The target was a type II toxin-antitoxin system VapC family toxin from Xanthobacter.

Target sequence: MIAYVTGTAIAEILADGPEALDLTTAIEAAKKVFTSSAAIYQAATILMDRHGLDAKMAMHGAESFARLAGIKVLPTTDQVYFDALTAREQQRRPGSNEPPDENALLDMAMCQQFRFPPRLLTAEGSASVR

Starting minibinder: PSPELIAARIRALDEVERRAAAAGDPVEVDEEDDDLNYDGYSSPISPASRRRRLRLWRRLLRALQ

Backbone model:
Amino acid sequence: MIAYVTGTAIAEILADGPEALDLTTAIEAAKKVFTSSAAIYQAATILMDRHGLDAKMAMHGAESFARLAGIKVLPTTDQVYFDALTAREQQRRPGSNEPPDENALLDMAMCQQFRFPPRLLTAEGSASVR
Amino acid sequence: PSPELIAARIRALDEVERRAAAAGDPVEVDEEDDDLNYDGYSSPISPASRRRRLRLWRRLLRALQ
Repeated sequence: MIAYVTGTAIAEILADGPEALDLTTAIEAAKKVFTSSAAIYQAATILMDRHGLDAKMAMHGAESFARLAGIKVLPTTDQVYFDALTAREQQRRPGSNEPPDENALLDMAMCQQFRFPPRLLTAEGSASVR
Repeated sequence: PSPELIAARIRALDEVERRAAAAGDPVEVDEEDDDLNYDGYSSPISPASRRRRLRLWRRLLRALQ
């Protein structure tokens, strides 16, 4: 089983949030685990914005976790951005004010680059404090 | 959790990495992969190594609580 780990999942694990143990257990069970440079950046921003870390510590934490867990950090290529923009356009609904979830669009576009879709490991909305 | 506690969890990652390297189980640094077929990318450590590292990290974190 191949997994893709999002920035919200990385931040959840580092902050010991309510989903941290389940996410860590799923990473432990996977054969190959991937993330992206965009997800690392997102994890760092969550640690800074939600948890008060400075940029150096937040970036170090996200990068170090990926390295420790043997998570391959994939490039966020031009094709990924194009696919995310395409999905953004397709989700647009007349009359809706709801802003798009840009990071979810990028995560889905990363998963679309795989021949066989990975299991998406993500945390329930980064704002949740369950 | 406080930013200090989270920083301590992050510093524990450094300790796990140090112990893994001392035990002869470092992260394998692959050459850059130009292959856009993500399924073909190699894993930098074995699943057994990942399990050992994550379990050690969790043990260190319990000591912080």

All structures and outcomes here came from computation, and none was measured by experiment.

## Trial 1

With p.Pro1Gly, p.Tyr38Phe and p.Leu54Tyr on the binder, predicted binding went down, so the starting sequence remained the working design. Gly1 gave up most of proline's packing on target Ala15. In the binder's central loop, Phe38 lacked the hydroxyl and lost the hydrogen bond to target Pro75's backbone. Tyr54, in the second helix, added target Ile27 and Ala69, but these extra contacts brought no net benefit.

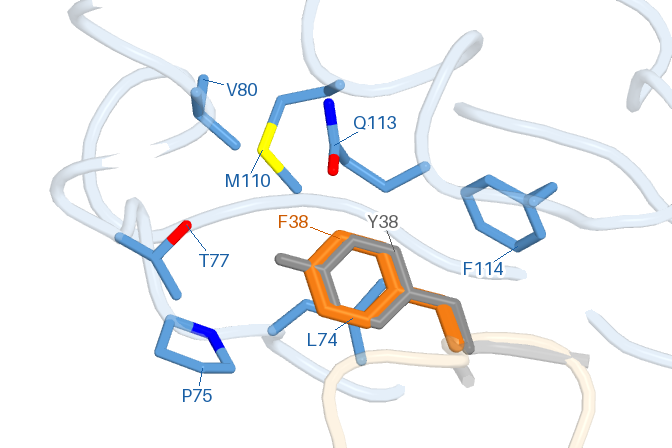
Binder p.Tyr38Phe near target Leu74, Pro75 and Phe114, with the old side chain gray, the new one orange and target residues blue. In every panel, a dashed line is a polar contact in that particular model; the text follows the consensus of the predictions, so the two can differ.

## Trial 2

Binding was evaluated for p.Tyr41Trp with p.Arg53Trp, which hurt it in the model. The binder's loop residue Tyr41 had packed on target Phe34, Lys72 and Leu74 and made a backbone hydrogen bond to Lys32. Tryptophan touched only target Lys72 and Val73, and neighbouring loop bonds disappeared, suggesting that the larger ring displaced the loop. Binder position 53 still met target Leu68.

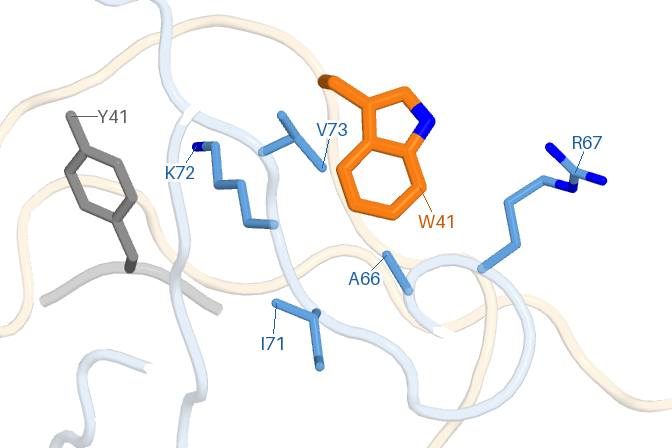
Binder p.Tyr41Trp near target Lys72 and Val73, with the old binder laid onto the new pose.

## Trial 3

The consequence of p.Ile10Glu and p.Ile45Ser was greatly weakened predicted binding. In the binder's first helix, Glu10 still lay against target Met57 and Gly61, but putting a charge on that nonpolar patch was probably costly. In the loop, the smaller Ser45 lost nearly all of isoleucine's contact with target Gly70.

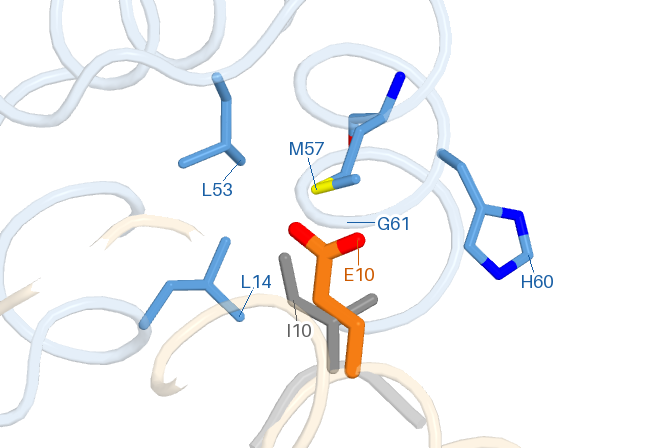
Binder p.Ile10Glu beside target Met57, His60 and Gly61.

## Trial 4

By the model's reckoning, the variant with p.Leu13Met, p.Tyr38Phe and p.Tyr41Gly bound about as well as the working design, which was retained. Met13, in the first helix, additionally reached target Leu14 and Gly61. Phe38 traded its bond to target Pro75 for a backbone bond with Arg115, while Gly41 only grazed the target. Gains may have offset losses, but Tyr41's ring was evidently dispensable in this combination.

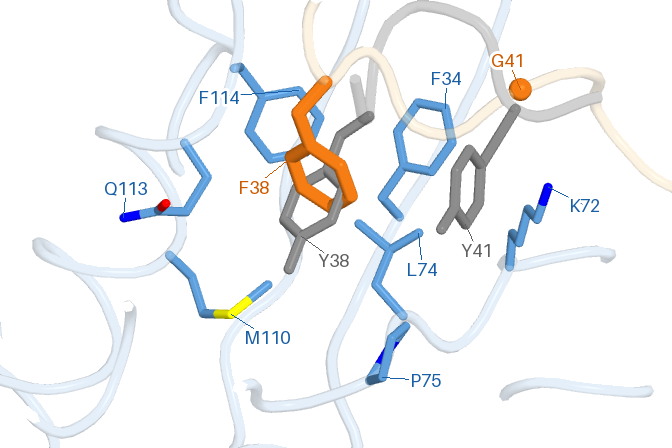
Binder p.Tyr38Phe and p.Tyr41Gly near target Phe34, Leu74 and Phe114.

## Trial 5

Introducing p.Arg9Lys, p.Ile10Thr and p.Asp30Glu brought a steep decline in predicted binding. Binder Lys9 kept arginine's hydrogen bonds to the backbone of target Ile13 and Leu14 but lost the salt bridge to Asp16. Thr10 offered target Met57 and Gly61 a smaller, more polar surface. Either could have mattered, whereas loop position 30 hardly met the target before or after.

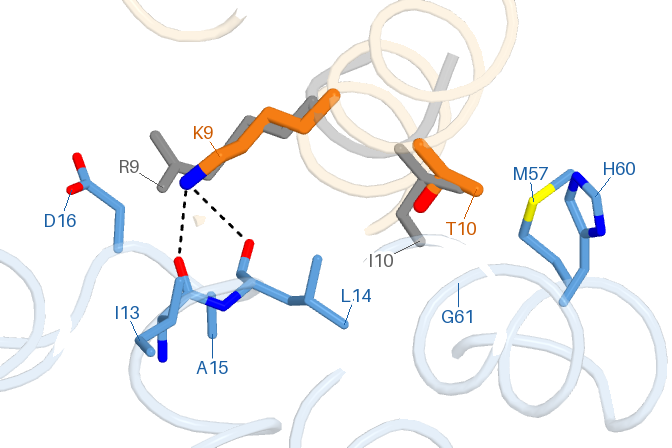
Binder p.Arg9Lys and p.Ile10Thr near target Leu14, Asp16 and Met57.

## Trial 6

The p.Ile6His, p.Val16Glu and p.Arg50Asp mutations severely compromised predicted affinity, and the binder could not be placed reliably. Previously, binder Ile6 had packed on target Ala15, His51 and Leu53, and binder Val16 on target Leu68. Arg50, in the second helix, had bonded to the backbone of target Ala30, Ala69 and Gly70. Polar replacements for hydrophobic residues and a charge reversal were all plausible causes.

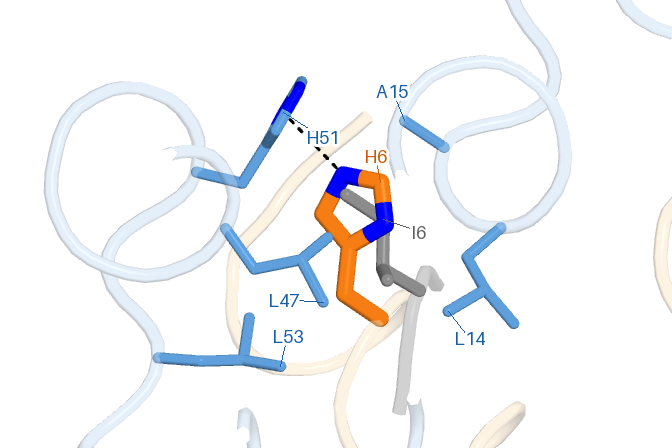
Binder p.Ile6His with target Ala15, His51 and Leu53.

## Trial 7

With p.Pro47Thr and p.Arg51Lys in the binder's second helix, predicted binding stayed about level, and neither was kept. Thr47 packed on target Lys31, which proline had only brushed. Lys51 retained arginine's positive charge and its contact with target Glu28, consistent with a conservative exchange.

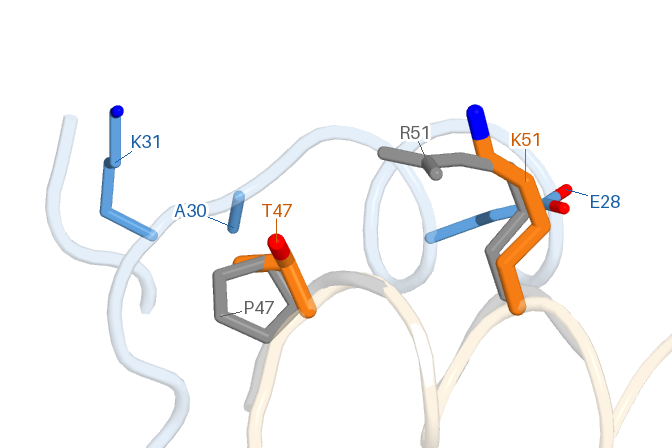
Binder p.Pro47Thr and p.Arg51Lys near target Glu28, Ala30 and Lys31.

## Trial 8

Binding was evaluated for p.Asp30Glu with p.Arg55Lys, which neither clearly helped nor hurt it in the model, so both were dropped. The longer binder Glu30 formed a salt bridge with target Lys72, while binder Lys55 lost arginine's bridge to target Glu28. These changes may have cancelled, or both may have mattered little.

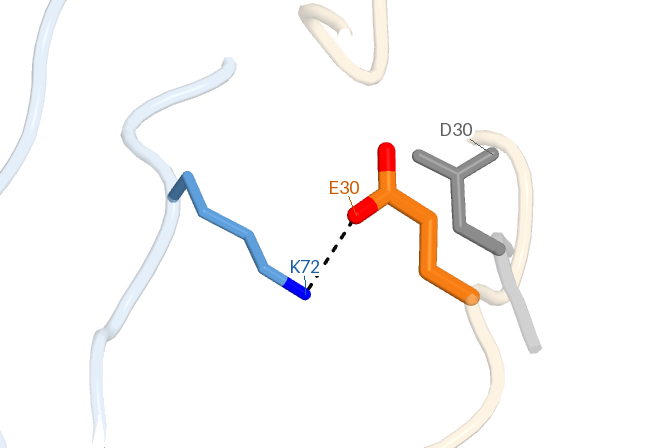
Binder p.Asp30Glu beside target Lys72.

## Trial 9

Together, p.Ile10Ala, p.Ser42Asp and p.Trp57Arg sharply weakened predicted binding. Binder Ala10 scarcely reached target Met57 and Gly61. In the second helix, Trp57 had covered target Ile13, Leu14 and Phe65, whereas arginine packed only on Phe65 and bonded to Ile13's backbone. Lost hydrophobic packing probably outweighed the new salt bridge from binder Asp42 to target Lys32.

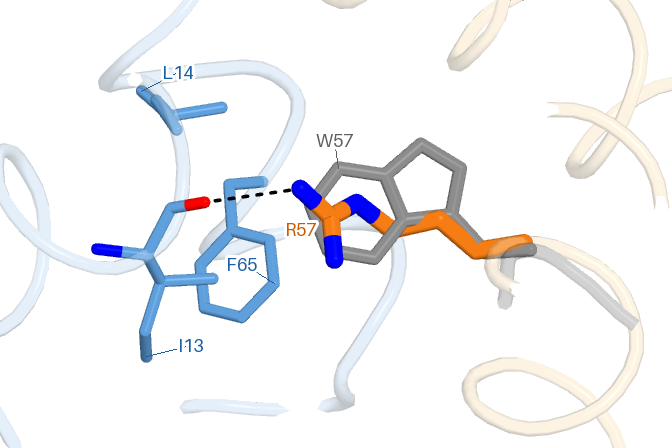
Binder p.Trp57Arg against target Ile13, Leu14 and Phe65.

## Trial 10

By the model's reckoning, the variant with p.Leu13Ala, p.Tyr38Ile and p.Ser43Gln was a stronger binder, and it became the working design. Where binder Ser43 had made little contact, glutamine packed on target Lys32 and Val33 and hydrogen-bonded to Val33's backbone, plausibly securing the loop against that strand. Ile38 gave up target Pro75 and Met110 but gained Phe34. Ala13 lost target Phe65, while neighbouring binder Asp14 gained a bond to target Ser64. No mutation could be credited individually.

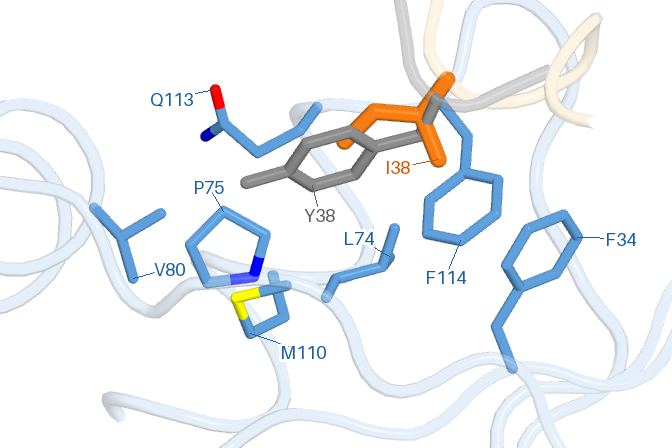
Binder p.Tyr38Ile among target Phe34, Leu74, Gln113 and Phe114.

## Trial 11

Introducing p.Asn37Asp and p.Ile38Tyr gave no real shift in predicted binding, and neither was carried forward. Binder Asp37 added a salt bridge to target Arg115. Tyr38 recovered target Met110 and the bond to Pro75 but lost Phe34. The added polar contacts brought no net gain, and isoleucine did not appear uniquely suited to this position.

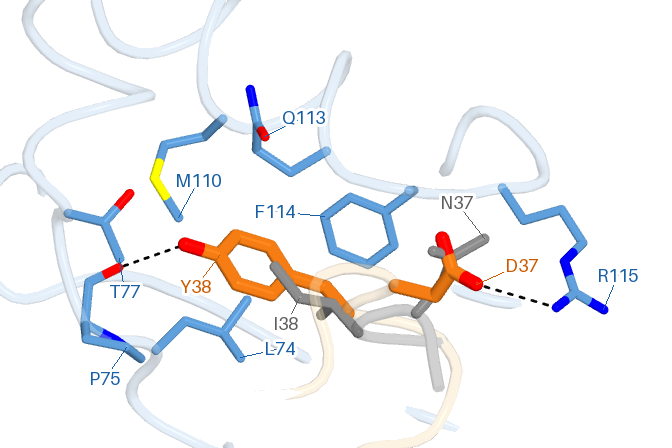
Binder p.Asn37Asp and p.Ile38Tyr near target Pro75, Phe114 and Arg115.

## Trial 12

The p.Arg9Met and p.Asp14Leu mutations badly compromised predicted affinity. Binder Met9 packed on target Leu14 and Asp16 but lost arginine's hydrogen bonds and salt bridge. Leucine at binder position 14 replaced aspartate's bonds to target His60 and Ser64 with packing on His60. Hydrophobic side chains probably left these polar groups poorly satisfied.

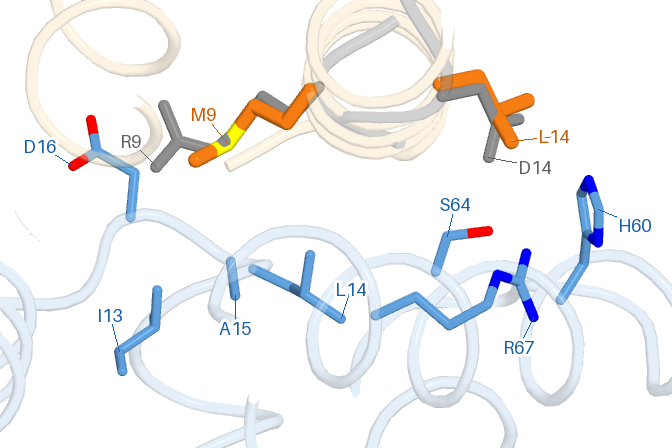
Binder p.Arg9Met and p.Asp14Leu near target Asp16, His60 and Ser64.

## Trial 13

With p.Glu17Gln and p.Ile45Phe on the binder, predicted binding was essentially flat, leaving the working design unchanged. Gln17, in the first helix, exchanged a salt bridge with target Arg67 for hydrogen bonds to Ser64 and Arg67, apparently an adequate substitute. Phe45 extended the loop's packing from target Gly70 to Ala69.

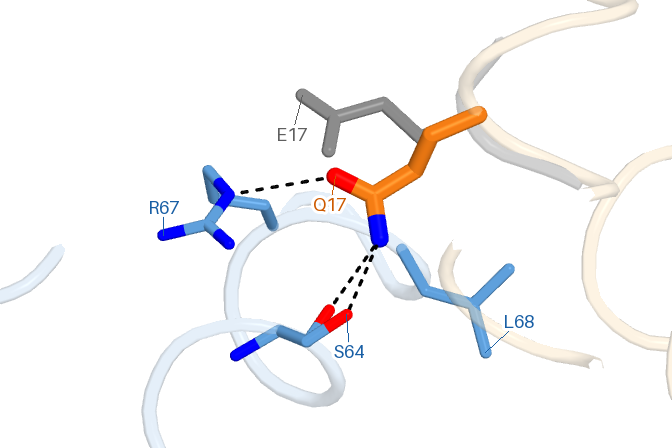
Binder p.Glu17Gln beside target Ser64, Arg67 and Leu68.

## Trial 14

Binding was evaluated for p.Asp39Met with p.Arg50Tyr, which hurt it greatly in the model. Binder Asp39 had tied the loop to target Lys32 and the backbone of Arg115 and Phe116, whereas methionine made no lasting contact. Tyr50 still packed on target Ala69 and Gly70 but lost arginine's bonds to their backbone and its contact with Ile27 and Val33. Both mutations removed likely anchors.

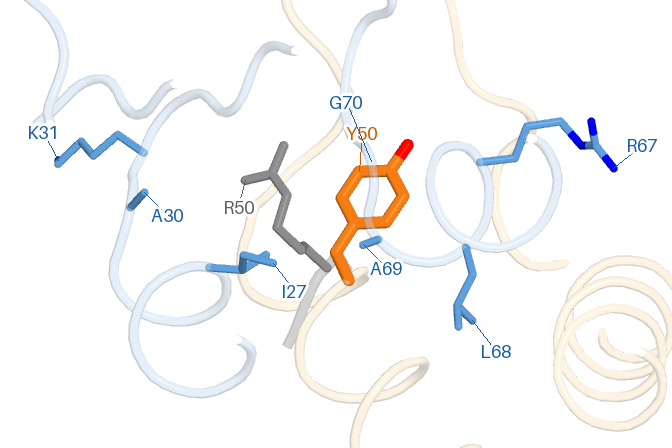
Binder p.Arg50Tyr near target Ile27, Ala69 and Gly70.

## Trial 15

The consequence of p.Arg9His and p.Asp35Glu was strengthened predicted binding, and both entered the working design. Binder His9 kept the backbone bond to target Leu14 but lost Ile13 and Asp16, and loop position 35 had no stable contact in either form. Elsewhere, binder Asp33, Leu54 and Leu61 gained contacts with target Lys72, Ala69 and Asp16, respectively. The mutated residues' own contacts did not explain the improvement.

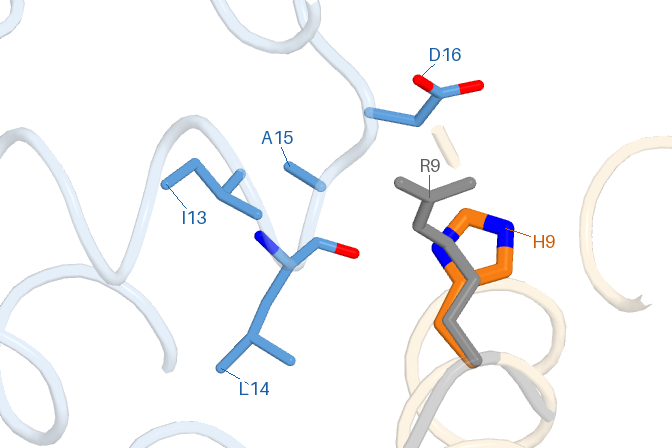
Binder p.Arg9His near target Ile13, Leu14 and Asp16.

## Trial 16

By the model's reckoning, the variant with p.Gln43Phe and p.Arg58Ile was a far weaker binder. Binder Phe43 additionally touched target Phe34 and Lys72 but lost the bond to Val33's backbone. In the second helix, Ile58 merely packed on target Thr24, where arginine had hydrogen-bonded to Thr24 and formed a salt bridge with Glu28. Extra packing apparently could not replace those polar interactions.

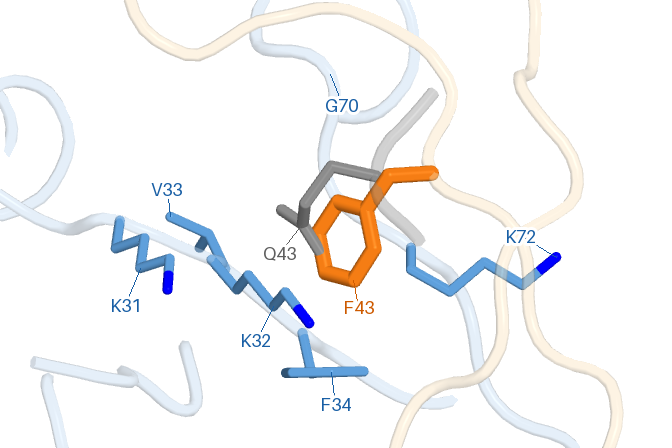
Binder p.Gln43Phe near target Lys32, Val33, Phe34 and Lys72.

## Trial 17

Introducing p.Arg53Val and p.Leu54Gln caused a large drop in predicted binding, with no trustworthy model of the complex. Binder Arg53 had rested on target Leu68, and binder Leu54 on target Ile27, Glu28, Phe65 and Ala69. Shortening the former and making the latter polar may have unseated the second helix.

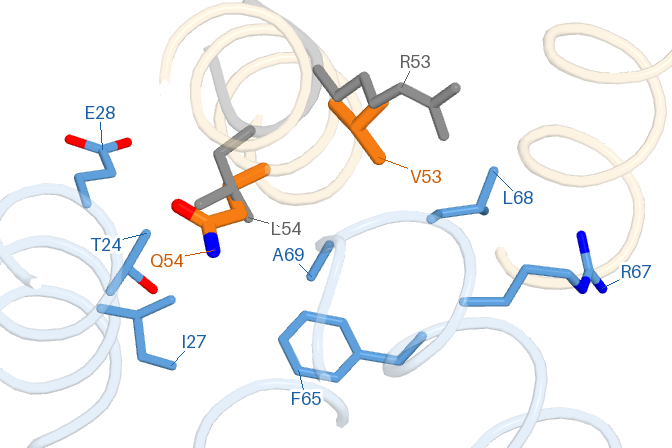
Binder p.Arg53Val and p.Leu54Gln with target Ile27, Phe65, Leu68 and Ala69.

## The final design

The best design came from trial 15 and carried p.Arg9His, p.Leu13Ala, p.Asp35Glu, p.Tyr38Ile and p.Ser43Gln. Its interface was modelled confidently, and it was predicted to bind far better than the start.

Final sequence: PSPELIAAHIRAADEVERRAAAAGDPVEVDEEDDELNIDGYSQPISPASRRRRLRLWRRLLRALQ

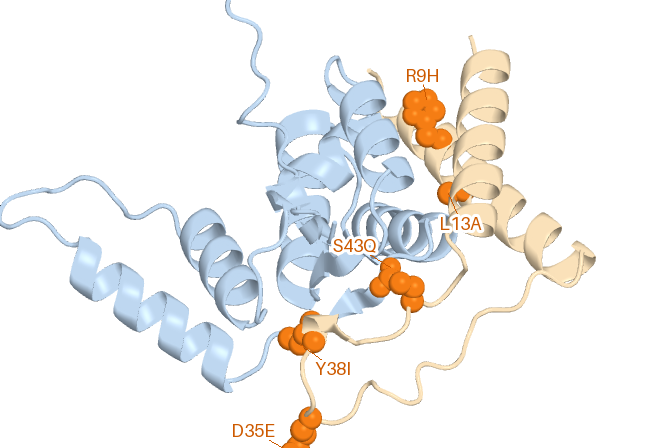
The final complex, with the target pale blue, the binder pale orange and the side chains that differ from the start as orange spheres.

Because mutations always came in groups, preferences at single positions remained inferences. On the target's helices, the predictions favored hydrophobic binder residues: Ile10 against target Met57 and Gly61, Leu54 and Trp57 around target Phe65, and probably Ile6 and Val16. Every variant that replaced Ile10 fared much worse.

They also favored polar anchors: binder Asp14 at target His60 and Ser64, Asp39 and Gln43 on the target's backbone, Arg50 at the backbone of target Ala69 and Gly70, and Arg58 at target Thr24 and Glu28. Binder position 9 did best with histidine, for unclear reasons, while position 38 accepted isoleucine or an aromatic ring against target Leu74 and Phe114.

The changes to avoid, on these predictions, were charged or polar groups at the hydrophobic positions, loss of bulk at binder position 10, and hydrophobic replacements for the polar anchors. Adding contacts or salt bridges was not enough to ensure a predicted gain.